Antibody variants against the shell protein PduU

The antibody Fv studied here covers a surface of PduU, a bacterial microcompartment shell protein from Salmonella typhi, where a helix lies beside a strand. Hydrophobic side chains fill the middle of this patch, and charged ones border it.

Target sequence: MERQPTTDRMIQEYVPGKQVTLAHLIANPGKDLFKKLGLQDAVSAIGILTITPSEASIIACDIATKSGAVEIGFLDRFTGAVVLTGDVSAVEYALKQVTRTLGEMMQFTTCSITRT

Starting antibody: VH: QVQLVQSGAEVKKPGASVKVSCKASGYTFTIYSINWVRQATGQGLEWMGWITPYDGETGYAQKFQGRVTMTRNTSISTAYMELSSLRSEDTAVYYCARLEFQGRDYYLDYWGQGTTVTVSS VL: QSVLTQPPSVSAAPGQKVTISCSGSSSNIGRHGVSWYQQLPGTAPKLLIYDNSTRPSGIPDRFSGSKSGTSATLGITGLQTGDEADYYCGTQNGPSYKNWVFGGGTKLTVL

Modelled complex:
């Protein structure tokens, strides 16, 4: 195991850039969470994305809504937060399409989709 | 310093086409939809359509379907609107505007200075 | 025949207040945020209000917006002669979430 205290490559890897910093699926969320977020009771899943630069969340919303039967619960373009709603499979597919398209088409660094 | 700078005034004969340009600066051009809106003298604003620069997808108001083409060149951050088969009723100021999205809704936050198109025989 | 209906004109004296209405339907104002645009004579429109009531940076707080049901209202207090302009409401409309519609516009005269 090599412990190199500093390298130019390591420092550059921590500089902020184009990233999907969170991609998360909440399956079957509690009704209290829907109410606190102002979401409709009819959905079975919530998707959460955080994106840098934050305005790129607008493209994420476009990709997500084109990918299937999901809706935008909320977008905050100033923090880069996106909330998606739909059934579990639709939300999961939308998260995959957003991360794939941003990564492949626009050279974003992406992350694994996590779930609870 | 978001700016949208449009091409200069045009005078056209009926039946011709016009192509108006809109050069963007001060932001990442590919992120925001560009919308085109026109205004005849003494009239209100009339929405014509949109283009999404990252993939070039468009949507047109039904009134202009078949006569309008919206394009872009991402390497020079420029959107274009072309209107064909011009007639006197197409005399107007043509605006480009950036479509911003916050929350669940869209709004037009920055506008170009406008391009006057006059159609006369 | 605009999808969104505004009064064609309103007027009030300097220092007073005025409201401008925008009437729509459940498929536009009833579902979507309303934005308001000021167009000073000979200039391009400028965003005043978005998401029904939010002012962008640089818009003074004497401009306010609200929505109730299928109607939206722009309020202007402390009227100044520089407020003479045309005012438009706008919102999403049609099958695409990016499609748009404007009201017919309201001419404000400050007497």

H: and L: mark the antibody's heavy and light chains, each numbered sequentially; unprefixed residues belong to PduU. All structures and binding effects are calculated, and only experiments could confirm them. Each design is built from and compared with the reference, the best design so far, initially the starting antibody.

1. H:Ile31, in CDR-H1, rests against Glu55, Ile58 and Ile59 on the helix. What does swapping H:isoleucine 31 to tyrosine do? Result: Predicted affinity is about the same, and the reference stands. The ring reaches Pro53 and Ala56 but leaves Ile58, while H:Tyr32 loses its contacts with Glu55 and Ile58. Gains and losses may cancel.

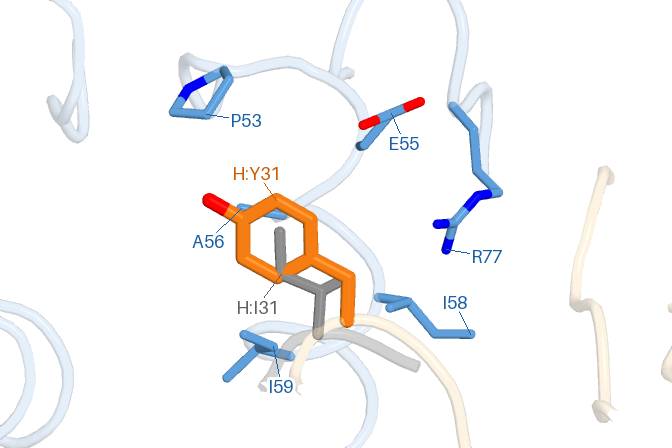
H:Isoleucine 31 (gray) to tyrosine (orange), with target residues including Pro53, Glu55 and Ile59 in blue. Here and below, any dashes link polar atoms that lie close in one sampled model; the text counts only contacts that most of the models share.

2. H:Tyr54 touches Ile59 and hydrogen-bonds to Asp62, while H:Glu100 forms a salt bridge with Arg77. What follows from changing H:tyrosine 54 to valine and H:glutamate 100 to tyrosine? Result: Predicted affinity falls. No reliable pose emerges; losing the hydrogen bond, the charge pair or both could be responsible.

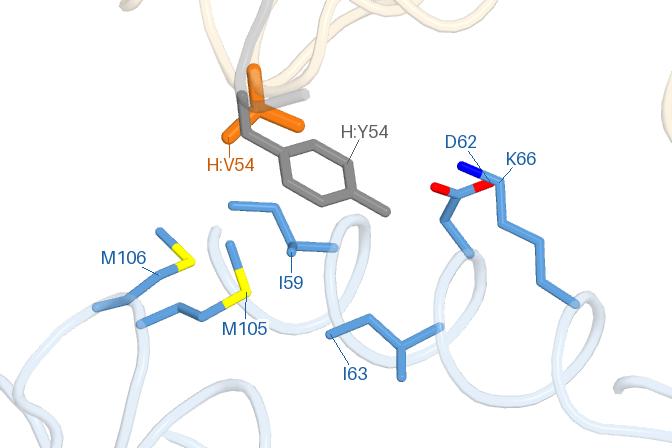
H:Tyrosine 54 to valine, with Ile59, Asp62 and Ile63.

3. H:Tyr32 hydrogen-bonds to Glu55 and Arg77 and leans on Ile58. How does H:tyrosine 32 to lysine fare? Result: The swap is computed to be unfavorable. The pose is uncertain, but lysine probably cannot replace a ring whose hydroxyl serves both an acidic and a basic partner.

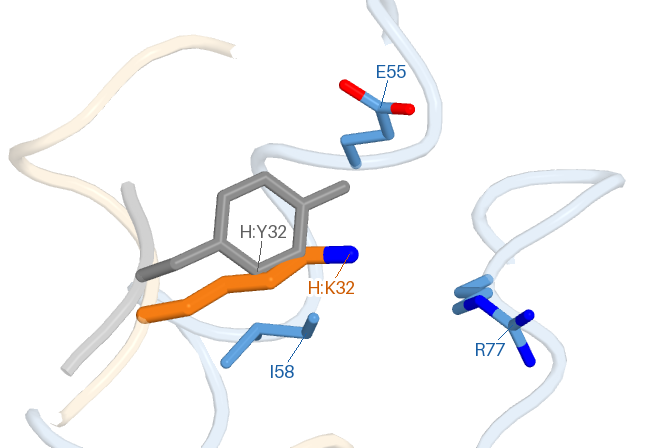
H:Tyrosine 32 to lysine, with Glu55, Ile58 and Arg77.

4. H:Ile31 meets the helix, and H:Arg104, in CDR-H3, lies against Gly73 on the strand. What about H:isoleucine 31 to phenylalanine with H:arginine 104 to methionine? Result: This design is less likely to bind, by the model. Without a dependable pose, contacts cannot explain why.

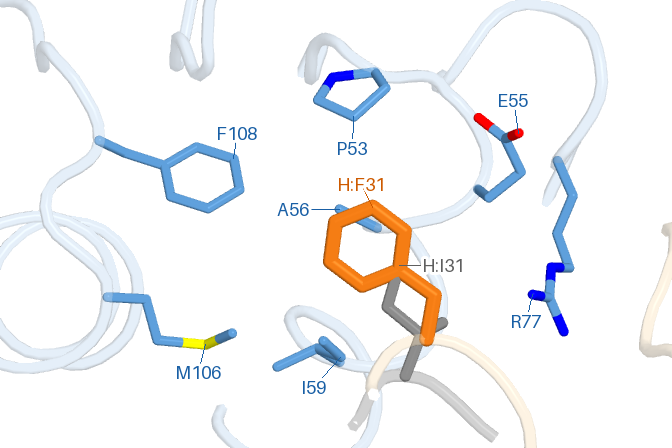
H:Isoleucine 31 to phenylalanine, with Pro53, Glu55 and Ile59.

5. H:Thr28 grazes Glu55, H:Tyr54 bonds to Asp62, and H:Gln102 bonds to Asp76 and the Arg77 backbone while touching Phe78. What comes of H:threonine 28 to asparagine, H:tyrosine 54 to phenylalanine and H:glutamine 102 to arginine? Result: The combination is predicted to be harmful. Its placement is unreliable, though lost hydrogen bonds at H:54 or H:102 are plausible causes.

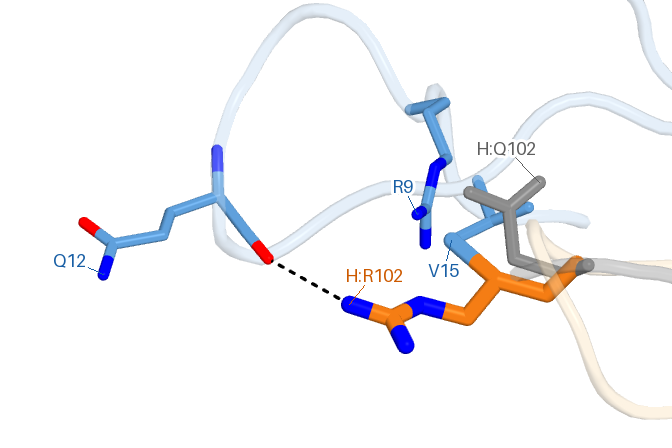
H:Glutamine 102 to arginine, with Arg9, Gln12 and Val15, the reference overlaid on this design's pose.

6. H:Ile31 and H:Tyr54 both touch Ile59, and H:Gln102 reaches Asp76 through Phe78. What if the swaps are H:isoleucine 31 to tyrosine, H:tyrosine 54 to glutamate and H:glutamine 102 to asparagine? Result: Predicted affinity is essentially unchanged, and the reference stays. The antibody docks differently, with H:Tyr31 on Ser89, Ala90 and Tyr93, and H:Asn102 bonding to Ser112 and Ile113. The tie therefore says little about the original site.

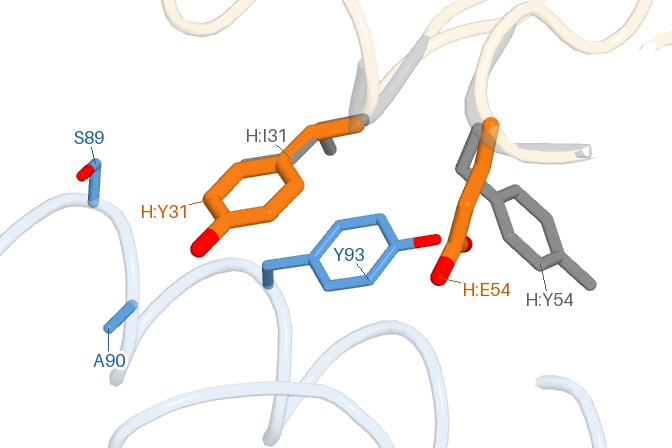
H:Isoleucine 31 to tyrosine and H:tyrosine 54 to glutamate, with Ser89, Ala90 and Tyr93, the reference overlaid on this design's pose.

7. H:Phe101 sits between helix and strand, among Ile58, Cys61, Ile72 and Leu75. What is the effect of H:phenylalanine 101 to tryptophan? Result: Predicted affinity is lower. The model cannot place the antibody confidently; the larger ring may overfill this hydrophobic pocket.

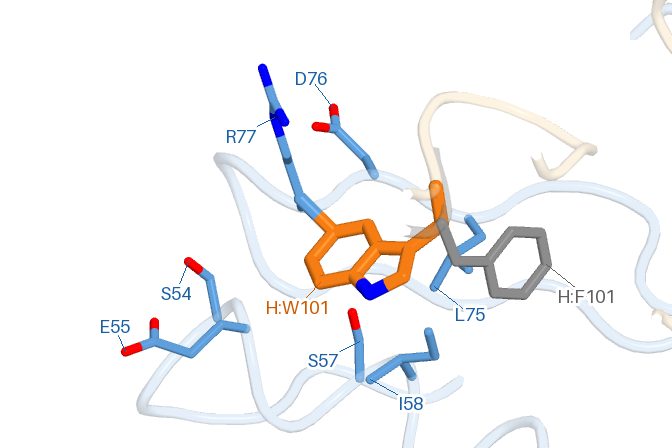
H:Phenylalanine 101 to tryptophan, with Ile58, Leu75 and Arg77.

8. H:Ile31 touches the helix, H:Tyr107 has no lasting target contact, and L:Tyr97, in CDR-L3, bonds to Asp62. How do H:isoleucine 31 to tyrosine, H:tyrosine 107 to phenylalanine and L:tyrosine 97 to arginine perform together? Result: Predicted affinity rises sharply, and this becomes the reference. H:Tyr31 covers Pro53, Glu55, Ala56, Ile59 and Met106, while L:Arg97 lies along Thr65 and pairs with Glu71. Since H:Tyr31 alone is neutral, the arginine is a plausible contributor, but its effect is not isolated.

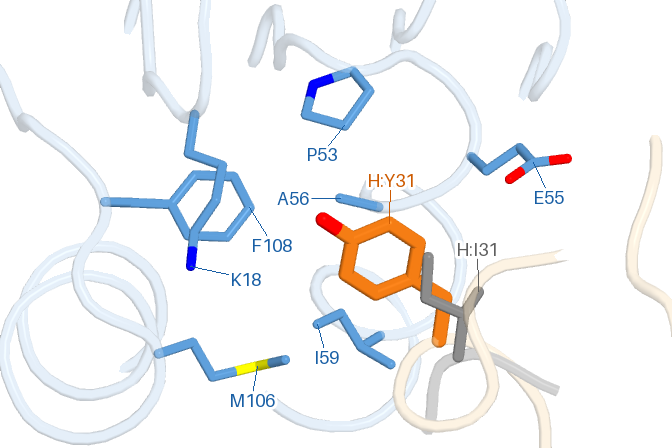
H:Isoleucine 31 to tyrosine, with Pro53, Ile59 and Met106.

9. H:Thr30 only brushes Ile59 and Met106. What happens on changing H:threonine 30 to methionine? Result: The swap is predicted to be helpful and joins the reference. The longer side chain settles against Met106, probably burying more nonpolar surface. Elsewhere, L:Arg31 gains a salt bridge with Glu71.

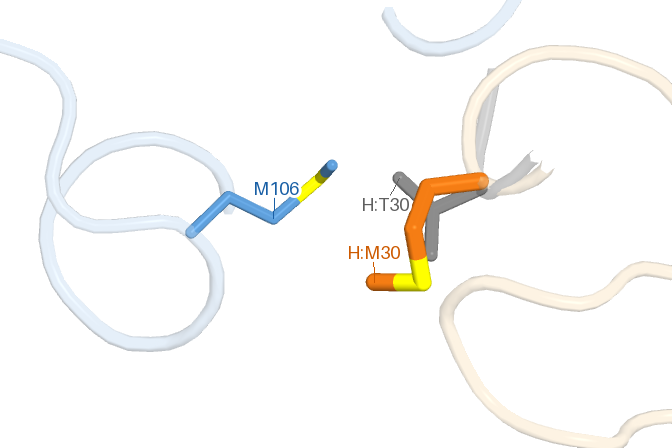
H:Threonine 30 to methionine, with Met106.

10. H:Tyr106 makes glancing contact with Ile58, Cys61 and Asp62. How does H:tyrosine 106 to arginine compare? Result: Predicted affinity falls. Arginine finds no steady partner, and H:Met30 and H:Tyr31 both leave Met106. The tyrosine may help position the binding loops.

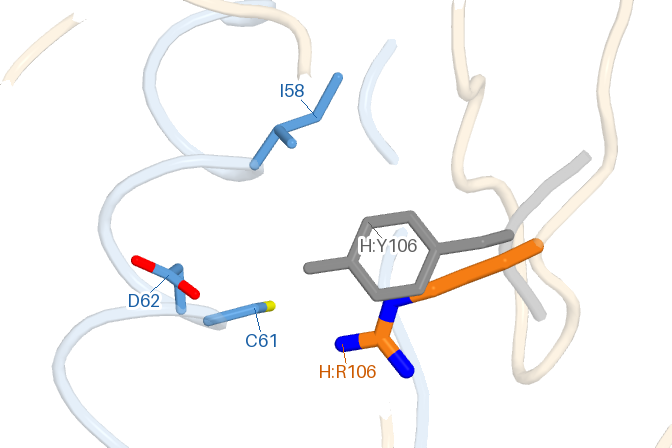
H:Tyrosine 106 to arginine, with Ile58, Cys61 and Asp62.

11. H:Arg104 now bonds to the backbones of Gly38 and Gly73, and L:Arg97 pairs with Glu71. What do H:arginine 104 to tyrosine and L:arginine 97 to glutamine bring? Result: The pair is computed to be unfavorable. H:Tyr104 contacts Leu37, Gly38 and Phe74, but L:Gln97 holds nothing steadily, and CDR-H1 loses packing against Met106. These losses seem to outweigh the gains.

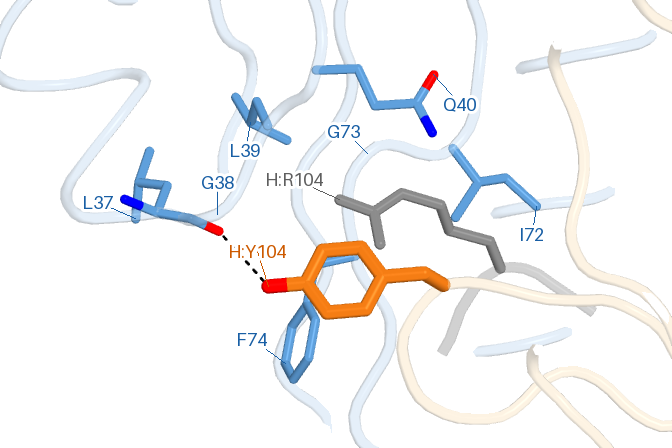
H:Arginine 104 to tyrosine, with Leu37, Gly38, Gly73 and Phe74.

12. H:Gln102 bonds to the Arg77 backbone, while L:Arg97 and L:Lys98 pair with Glu71 and Asp62, respectively. What about H:glutamine 102 to tyrosine, L:arginine 97 to tyrosine and L:lysine 98 to arginine? Result: This design is less likely to bind, by the model. All three new residues touch the target, and the light-chain pair bond to its backbone. That apparently does not repay two lost salt bridges and the glutamine's hydrogen bond.

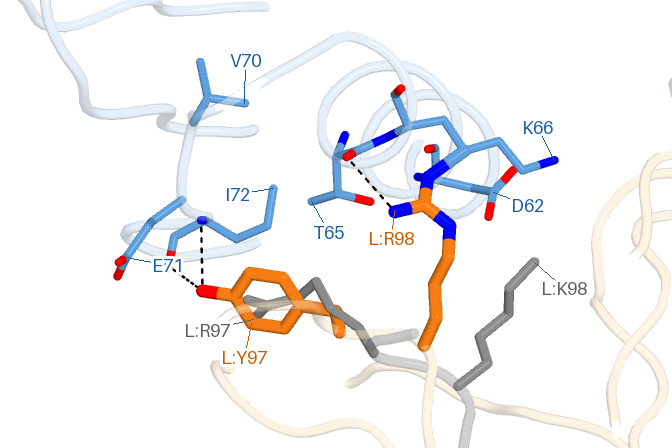
L:Arginine 97 to tyrosine and L:lysine 98 to arginine, with Asp62, Thr65 and Glu71.

13. H:Glu57, in CDR-H2, pairs with Lys66 but lies near the like-charged Asp62; H:Phe101 occupies the hydrophobic pocket. What follows from H:glutamate 57 to aspartate and H:phenylalanine 101 to leucine? Result: Predicted affinity is slightly higher, and both swaps carry forward. Aspartate keeps the salt bridge without crowding Asp62, perhaps easing repulsion, and leucine touches the same four pocket residues. Either could account for the small gain.

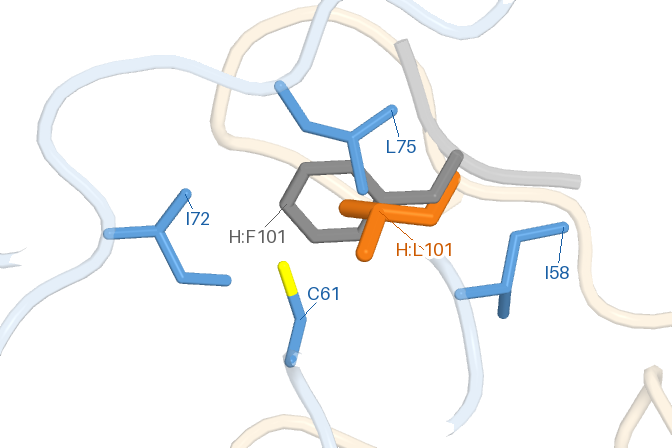
H:Phenylalanine 101 to leucine, with Ile58, Cys61, Ile72 and Leu75.

14. H:Met30 rests on Met106, and H:Tyr31 spans Pro53, Glu55, Ala56 and Ile59. How do H:methionine 30 to histidine and H:tyrosine 31 to asparagine fare? Result: Predicted affinity falls steeply. H:Asn31 and H:Thr28 gain hydrogen bonds to Glu55, but the swapped residues give up Met106 and Pro53. Polar bonds, which compete with water, probably substitute poorly for that packing.

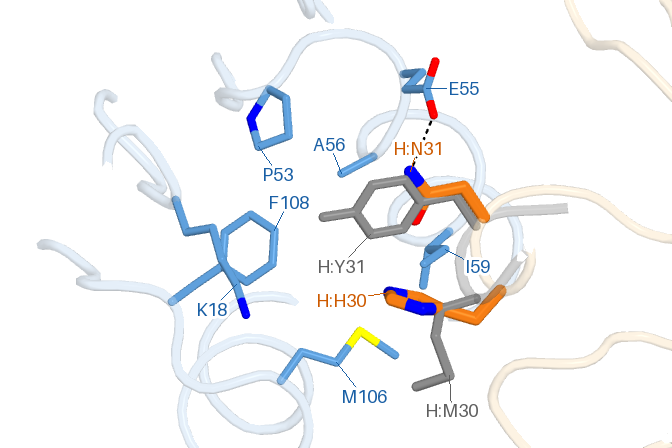
H:Methionine 30 to histidine and H:tyrosine 31 to asparagine, with Pro53, Glu55 and Met106.

15. With H:Met30 against Met106, what does H:methionine 30 to isoleucine do? Result: The swap is predicted to be harmless but offers no clear gain, so methionine stays. Isoleucine also reaches Met106, suggesting that hydrophobic character matters more than exact shape. Meanwhile, L:Arg97 trades its Glu71 salt bridge for contacts with Asp62.

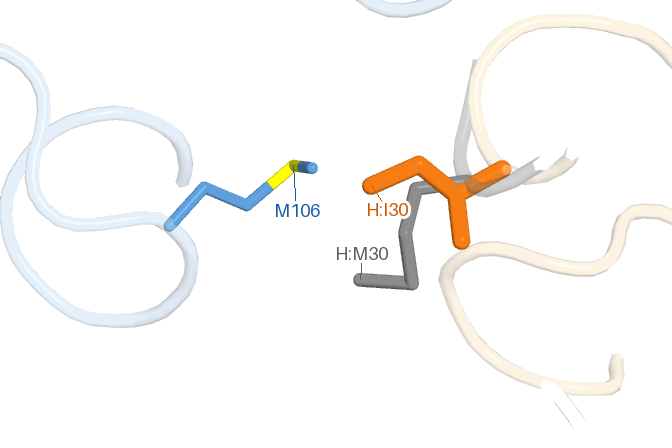
H:Methionine 30 to isoleucine, with Met106.

16. H:Glu100 pairs with Arg77, and H:Tyr106 skims Asp62. What comes of H:glutamate 100 to lysine with H:tyrosine 106 to lysine? Result: Predicted affinity is far lower, and no trustworthy pose is found. Reversing the charge beside Arg77 likely creates repulsion, although removing the H:106 ring may also contribute.

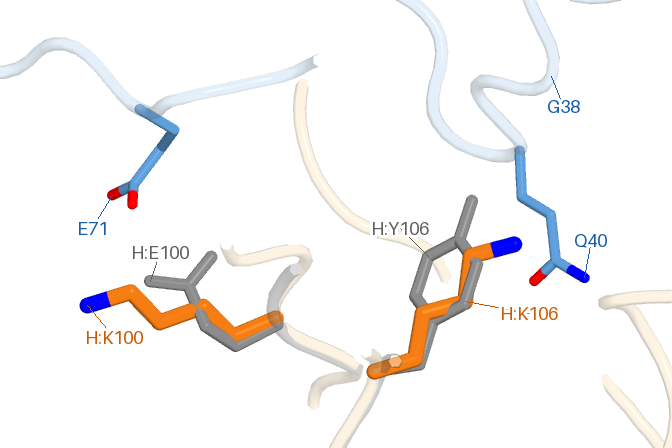
H:Glutamate 100 to lysine and H:tyrosine 106 to lysine, with Gly38, Gln40 and Glu71, the reference overlaid on this design's pose.

17. H:Tyr31 covers Pro53 and the helix, H:Leu101 fills the pocket, and H:Gln102 bonds to the Arg77 backbone. What is the effect of H:tyrosine 31 to phenylalanine, H:leucine 101 to phenylalanine and H:glutamine 102 to isoleucine? Result: The set is computed to be unfavorable. Both phenylalanines preserve the packing, but isoleucine loses the hydrogen bond, and L:Arg97 and L:Lys98 lose their salt bridges. These polar losses may explain the decline.

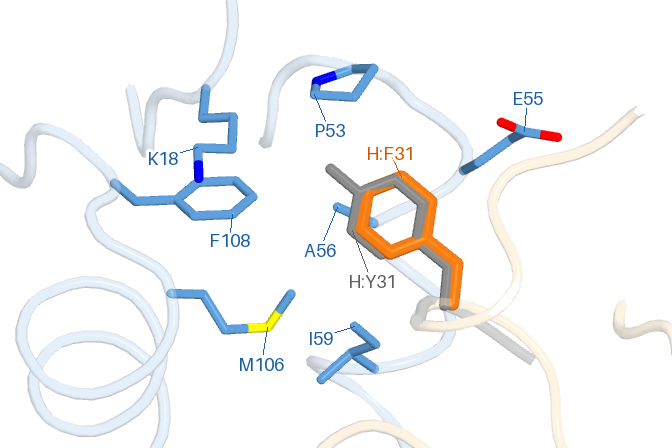
H:Tyrosine 31 to phenylalanine, with Pro53, Ile59 and Met106.

Design 13 is the best overall, with a confidently modelled interface and far higher predicted affinity than the start. It differs from the start by H:Met30, H:Tyr31, H:Asp57, H:Leu101, H:Phe107 and L:Arg97.

Final sequence: VH: QVQLVQSGAEVKKPGASVKVSCKASGYTFMYYSINWVRQATGQGLEWMGWITPYDGDTGYAQKFQGRVTMTRNTSISTAYMELSSLRSEDTAVYYCARLELQGRDYFLDYWGQGTTVTVSS VL: QSVLTQPPSVSAAPGQKVTISCSGSSSNIGRHGVSWYQQLPGTAPKLLIYDNSTRPSGIPDRFSGSKSGTSATLGITGLQTGDEADYYCGTQNGPSRKNWVFGGGTKLTVL

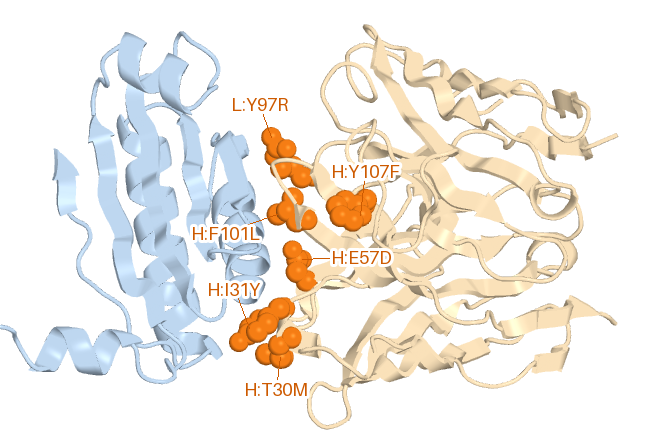
The final complex, with PduU pale blue, the antibody pale orange and side chains that differ from the start as orange spheres.

The predictions favor a hydrophobic center: leucine or phenylalanine at H:101 between helix and strand, methionine or isoleucine at H:30 against Met106, and probably an aromatic ring at H:31 reaching Pro53. Around it, they favor complementary charges, with H:Glu100 facing Arg77, acidic H:55 and H:57 facing Lys66, L:Arg97 near Glu71 and L:Lys98 near Asp62. H:Tyr32, H:Tyr54, H:Gln102, H:Arg104 and the H:Gly103 backbone supply hydrogen bonds. Several of these preferences rest only on combined swaps or modelled contacts.

Single swaps in the model argue against tryptophan at H:101, lysine at H:32 and arginine at H:106. Combined swaps also caution against a positive charge at H:100, more polar residues at H:30 and H:31, and giving up both salt bridges made by L:97 and L:98.